Scientist: The target is an L,D-transpeptidase catalytic domain-containing protein from Alphaproteobacteria.

Its sequence is: MLTEDAAMATNVSSLFYASVLAAASTVAVWFQTSTSSAATEIASHILVDKSDRRLSLMQGQTILATFPIALGGAPEGHKSEEGDQRTPEGRYRIDWRNDKSAYHLSLHISYPDAADIARAEASGKNPGGMIMIHGQRNYLGWLAYLTQRFDWTDGCIAVTNADMDIIWNSVPDGTPIEITP

The starting minibinder, 66 residues long, is: MRRRYTRYDYAYYIRRFRRYARRYGLPPSEYNLAKFLRAIAARYRLPLTPADIENIYEYWRFFFRA

Predicted complex (target, then binder):
């Protein structure tokens, strides 16, 4: 039983779960709730740890949520050219999104940046692109318990469809993302 | 009024890209497809958004990449 009514003079964390309560004292709580805040929890930045296969939504130094991810089929190393199946490393932004994606929903990561382009061109290669955070292929989300055990993408960062819904609602365009080895 | 693009529109743009790439000796790569689509969208003021370009790109990956 959550007894947050004693802790918060008042408002409601999750009004939703508090409302199932009801005890005569209802309330308050907070976390979410409550608050006259219509604020959804909005990330200030995203951290992706490739070696741990984790994506974390951050608000300042607070972790809002952490999700397991799948990477490109060649998961080690920074992406250097189209077709290498590597997931980029470095600092980027979420610069646009697609609610009609073939993979449920997608958020575009701003790879390649100018340095990525210059490095690929110095080697006579295209840097690639279309690196997204996305869900599962449409109509196949129910297989996530299998697909997410492997690094199955061509370089994108994949999550379950449920996790993608949370990410979509918490990450505005422009959000910084850092991807570490 | 956002008319939405269909697979027939995707195929049309992919065929235009392949002809363009062949004419100018460009690799028919995914990177060059995206650049081509952004360029024609800007030149002709087409209502192709980045999301539309992603959808054309995904269609090409699954059905036309040879």
């Amino acid at each position: 039983m959550l007894t947050e009514d004693a802790a918060m003079a008042t408002n409601v964390s999750s009004l939703f779960y508090a409302s199932v309560l009801a005890a005569a004292s209802t309330v308050a709580v907070w976390f979410q709730t409550s608050t006259s805040s219509a604020a959804t929890e909005i990330a200030s930045h995203i951290l992706v740890d490739k070696s741990d296969r984790r994506l974390s939504l951050m608000q300042g130094q607070t972790i809002l949520a952490t999700f397991p991810i799948a990477l490109g089929g060649a998961p080690e190393g920074h992406k250097s050219e189209e077709g290498d199946q590597r997931t980029p490393e470095g600092r980027y932004r979420i610069d646009w999104r697609n609610d009609k994606s073939a993979y449920h929903l997608s958020l575009h990561i701003s790879y390649p940046d100018a340095a990525d382009i210059a490095r690929a061109e110095a080697s006579g290669k295209n840097p690639g692109g279309m690196i997204m955070i996305h869900g599962q292929r449409n109509y196949l989300g129910w297989l996530a318990y299998l697909t997410q055990r492997f690094d199955w993408t061509d370089g994108c960062i994949a999550v379950t469809n449920a996790d993608m819904d949370i990410i979509w609602n918490s990450v505005p365009d422009g959000t910084p993302i850092e991807i570490t080895p | 009024m956002r008319r939405r693009y269909t697979r027939y529109d995707y195929a049309y743009y992919i065929r235009r890209f392949r002809r363009y790439a062949r004419r100018y000796g460009l690799p028919p790569s995914e990177y060059n497809l995206a650049k081509f689509l952004r360029a024609i969208a800007a030149r002709y003021r087409l209502p192709l958004t980045p999301a539309d370009i992603e959808n054309i790109y995904e269609y090409w990956r699954f059905f036309f990449r040879a």

Where does it sit?

Colleague: Its second helix meets target loops around E82 and N126, while its third runs from target W96 and N98 past M130 toward Y103 and D154. All structures here, and all verdicts on binding, are computed rather than measured.

Scientist: The starting design is our first reference. Round one is A51E, where the binder's third helix rests against target N98. What happens?

Colleague: It is predicted to bind far worse, and no reliable pose emerges. Glutamate may be too large or too charged for this spot.

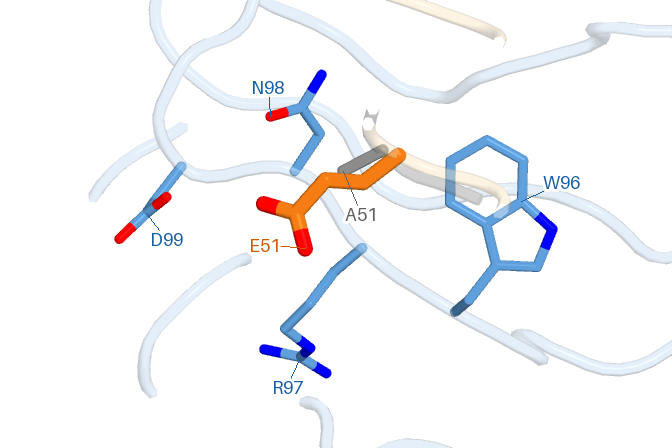
A51E near target W96, R97 and N98, with the old side chain gray, the new one orange and target residues blue. These views use one predicted model apiece and draw its polar contacts as dashes; only those that persist from model to model count as bonds in the text.

Scientist: And Y31W? This second-helix tyrosine lies against target N126, P127 and G128, and its backbone hydrogen-bonds to E82.

Colleague: The mutation is predicted to stabilize the complex and enters the reference. Tryptophan keeps those contacts and adds target P112 and I117, probably because its larger ring reaches more nonpolar surface. Binder N55 also gains a hydrogen bond to the target's K100 backbone.

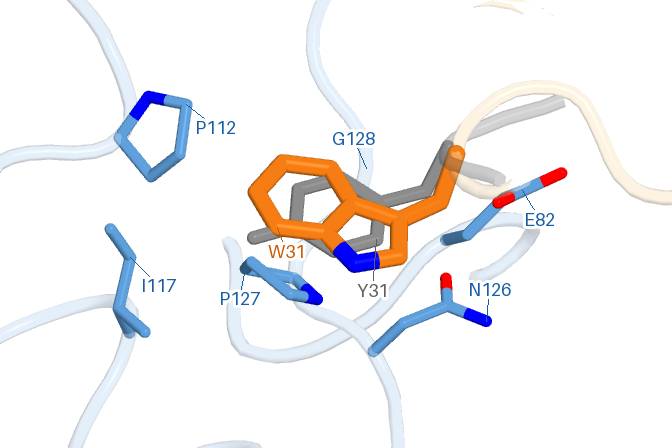
Y31W with target E82, P112, I117 and N126 through G128.

Scientist: In the third helix, E54 touches target W96, M130 and M132 and hydrogen-bonds to N98, S101 and S106. What does E54Y do?

Colleague: It is predicted to bind worse. Tyrosine keeps the nonpolar contacts but loses those hydrogen bonds, and binder N55 lets go of target K100. Packing alone apparently cannot replace the polar interactions.

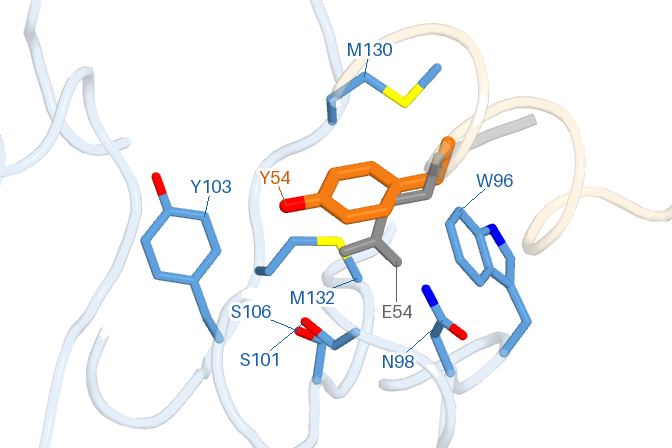
E54Y among target W96, N98, S101, S106, M130 and M132.

Scientist: Next is E30Q/A34S/N55P. Binder E30 contacts target E82, G129 and M130, A34 has no steady partner, and N55 bonds to target N98 and K100.

Colleague: Together they are predicted to destabilize the complex greatly, leaving its arrangement uncertain. Proline may disrupt the third helix, but its effect isn't isolated.

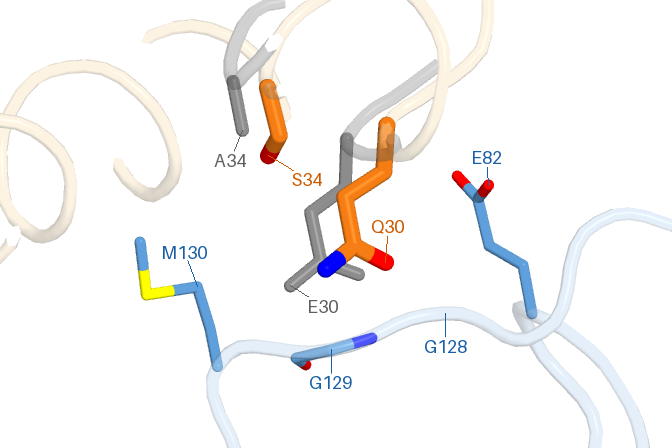
E30Q/A34S near target E82, G128, G129 and M130.

Scientist: What about E54L/E58W? It replaces the hydrogen-bonding E54 and a glutamate one turn along that leans on target Y103.

Colleague: This pair is predicted to bind much worse, with no dependable placement. Lost hydrogen bonds or added bulk could be responsible.

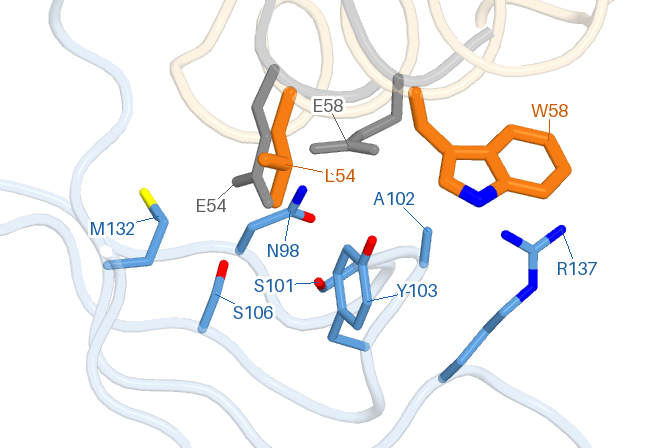
E54L/E58W laid onto the earlier design's pose, near target N98, S101, Y103 and S106.

Scientist: How does A51H fare? In the reference, the alanine touches target N98 and bonds to it through its backbone.

Colleague: Histidine is predicted to destabilize the complex severely, and the pose is unresolved. Since glutamate fared similarly, space here is probably tight.

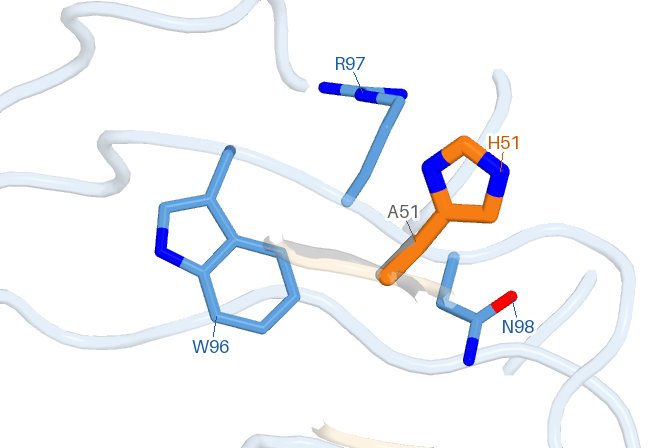
A51H beside target W96, R97 and N98.

Scientist: N55D changes the amide that bonds to target N98 and the K100 backbone. What follows?

Colleague: The variant is predicted to bind far worse. The N98 bond survives, but the K100 bond goes. Aspartate's side chain adds a negative charge and cannot donate hydrogen bonds, and either difference may matter.

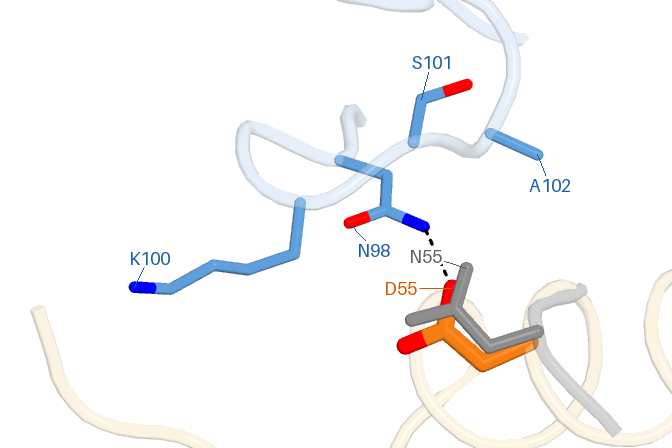
N55D with target N98, K100, S101 and A102.

Scientist: And A51L/F62G, where alanine meets target N98 and phenylalanine meets target R137?

Colleague: That is predicted to destabilize the complex greatly, with no trustworthy pose. Leucine would fit the suspected crowding at position 51, though glycine also removes a ring and can loosen a helix.

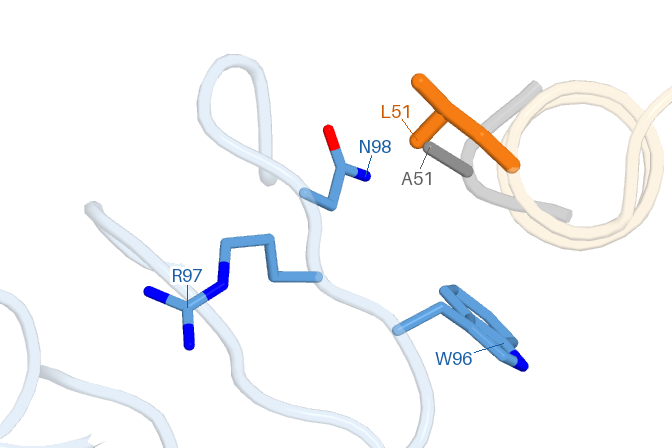
A51L beside target W96, R97 and N98.

Scientist: This round takes E54L alone, replacing the partner of target N98, S101 and S106.

Colleague: By itself it is predicted to bind much worse, and the binder cannot be placed reliably. Leucine's side chain makes no hydrogen bonds, suggesting that this position needs a polar group despite its nonpolar neighbors.

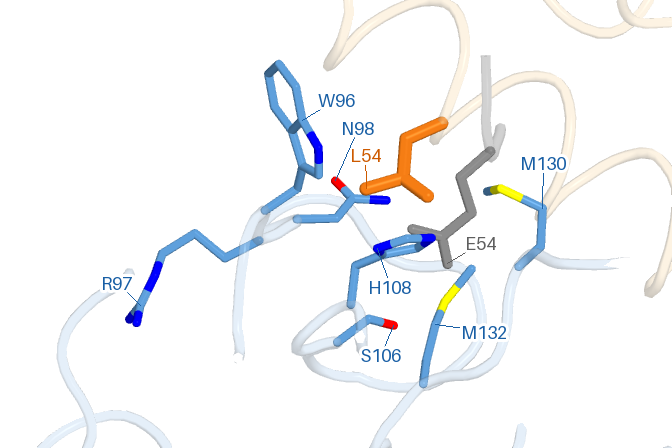
E54L among target W96, N98, S106, M130 and M132.

Scientist: What of S29N/E54H? It changes that same glutamate and a loop serine that only grazes target E82 and N126.

Colleague: The pair is predicted to bind better and becomes the reference, with W31 retained. N29 rests on target E82, while H54 lies against W96, M130 and M132 and hydrogen-bonds to N98. Binder E58 now bonds to target S101 and the A102 backbone. Meanwhile, E30 loses its packing against target G129 and its bond to M130, and W31 loses I117. Histidine plausibly combines ring packing with a well-placed polar atom, but neither mutation can be credited alone.

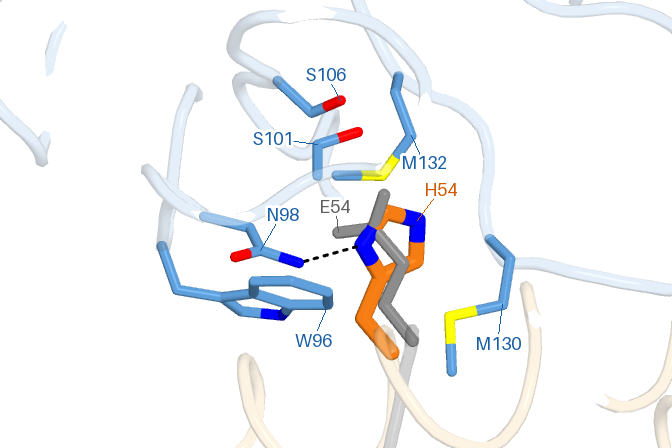
E54H among target W96, N98, S101, S106, M130 and M132.

Scientist: Then comes E58Y, at the glutamate now bonded to target S101 and A102.

Colleague: It is predicted to destabilize the complex sharply. Tyrosine trades those bonds for contact with target Y103, while binder R61 loses its bond to Y103 and settles against target D154. The ring seems a poor substitute for glutamate's hydrogen-bond acceptors.

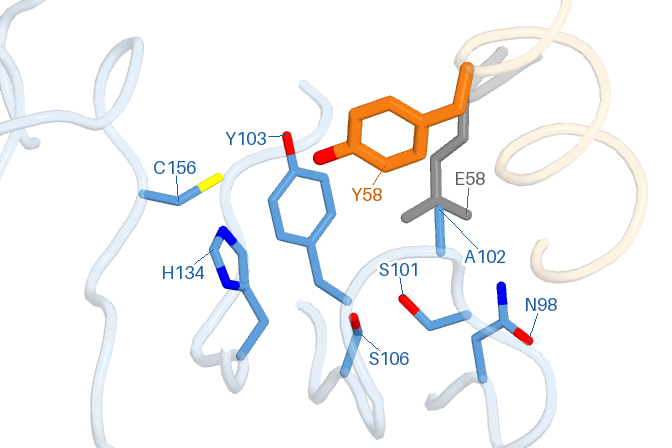
E58Y near target S101, A102 and Y103.

Scientist: How about N55D/R61Y/F62A? N55 bonds to target N98, R61 bonds to target Y103 and forms a salt bridge with D154, and F62 touches target R137.

Colleague: The combination is predicted to bind far worse, without a credible pose. N55D was already costly alone, so this says little about the other two.

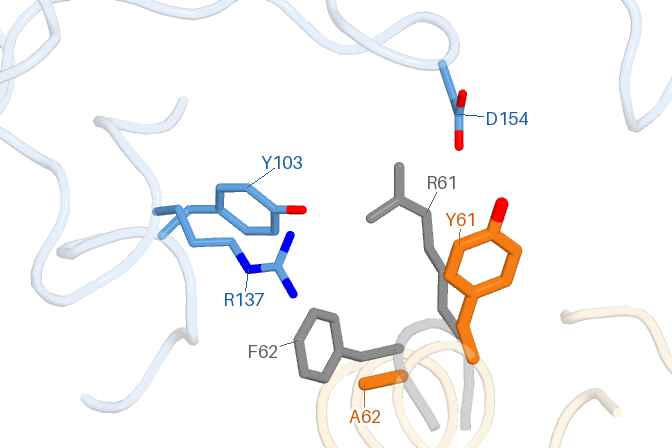
R61Y/F62A laid onto the earlier design's pose, near target Y103, R137 and D154.

Scientist: And N29Q/E58L/R61A? The asparagine touches target E82, the glutamate engages S101 and A102, and the arginine engages Y103 and D154.

Colleague: These are predicted to destabilize the complex greatly. The binder shifts, and its E30 stops packing against target E82. Q29 adds a bond to target N126, but L58 only touches Y103, and A61 has no lasting contact. Losing the third helix's polar links probably outweighs the gain.

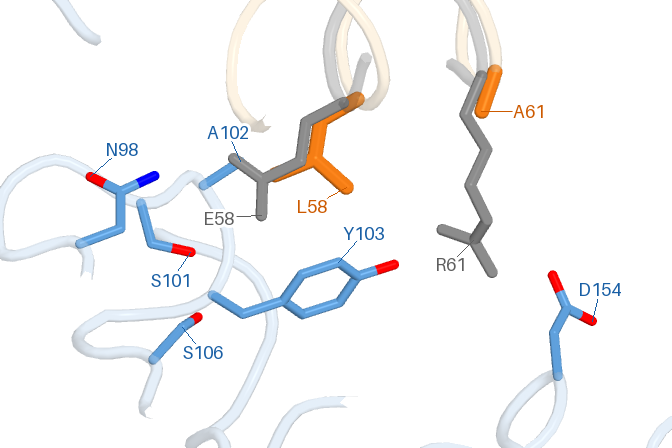
E58L/R61A near target S101, A102, Y103 and D154.

Scientist: Consider P28Y/E30M/A34V. P28 has no steady contact, and A34 just brushes target M130. E30 sits against the like-charged target E82, bonding to it through its backbone, and also bonds to the G129 backbone.

Colleague: This set is predicted to stabilize the complex and joins the reference. M30 keeps the backbone bond and lies along target E82, G128, G129 and M130. V34 meets target M130, while Y28 finds no steady partner. Relieved repulsion and added nonpolar packing are likely reasons, though individual contributions are unknown.

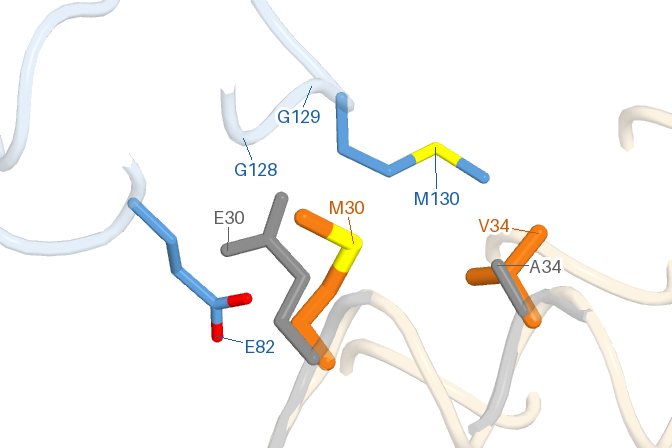
E30M/A34V with target E82, G128, G129 and M130.

Scientist: What does M30W do, replacing the methionine along target E82 and G128 through M130?

Colleague: It is predicted to bind worse. Tryptophan keeps those neighbors and hydrogen-bonds to E82, but binder N29 loses that residue. Binder W31 trades its backbone bond to E82 for packing and loses target P127. The bulky ring may displace adjacent binder residues.

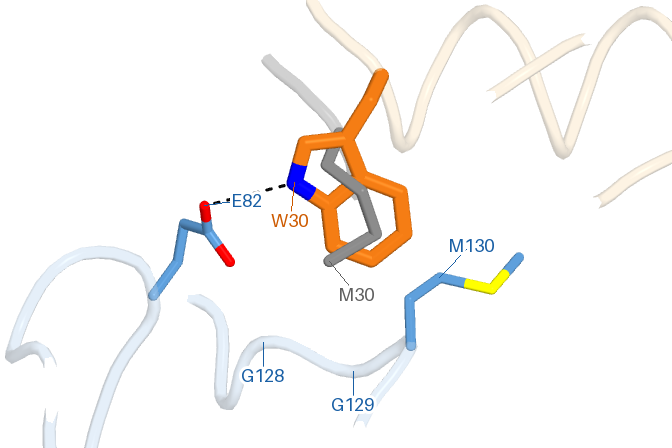
M30W with target E82, G128, G129 and M130.

Scientist: Which design comes out best?

Colleague: The one carrying P28Y/S29N/E30M/Y31W/A34V/E54H. It is predicted to bind far better than the start, and its interface is modelled with confidence.

Its sequence is: MRRRYTRYDYAYYIRRFRRYARRYGLPYNMWNLVKFLRAIAARYRLPLTPADIHNIYEYWRFFFRA

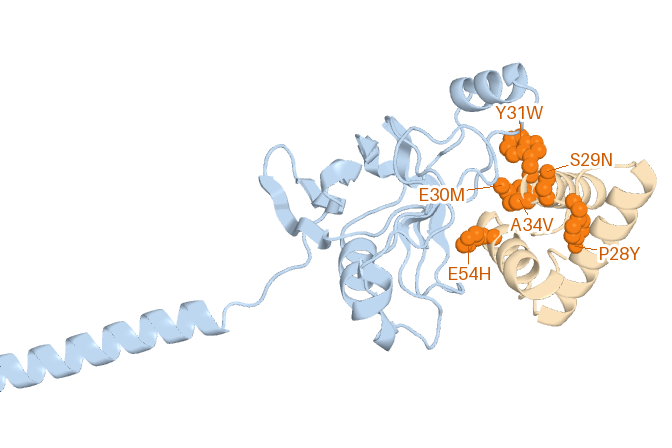
The final complex, with the target pale blue, the binder pale orange and side chains that differ from the start as orange spheres.

Scientist: So what does this target want from a binder?

Colleague: On the second helix, the predictions favor nonpolar packing: tryptophan at 31 against target P112 and P127, and methionine at 30 with valine at 34 against target M130, those two supported only as part of a group. The backbone at 30 and 31 bonds to target E82.

On the third helix, they favor small alanine at 51 and precise polar contacts: histidine or glutamate at 54 and asparagine at 55 for target N98, and glutamate at 58 for S101 and A102. Arginine at 61 facing target D154 and phenylalanine at 62 against R137 look useful, though neither changes alone.

They disfavor larger residues at 51, tryptophan at 30, leucine or tyrosine at 54, aspartate at 55 and tyrosine at 58.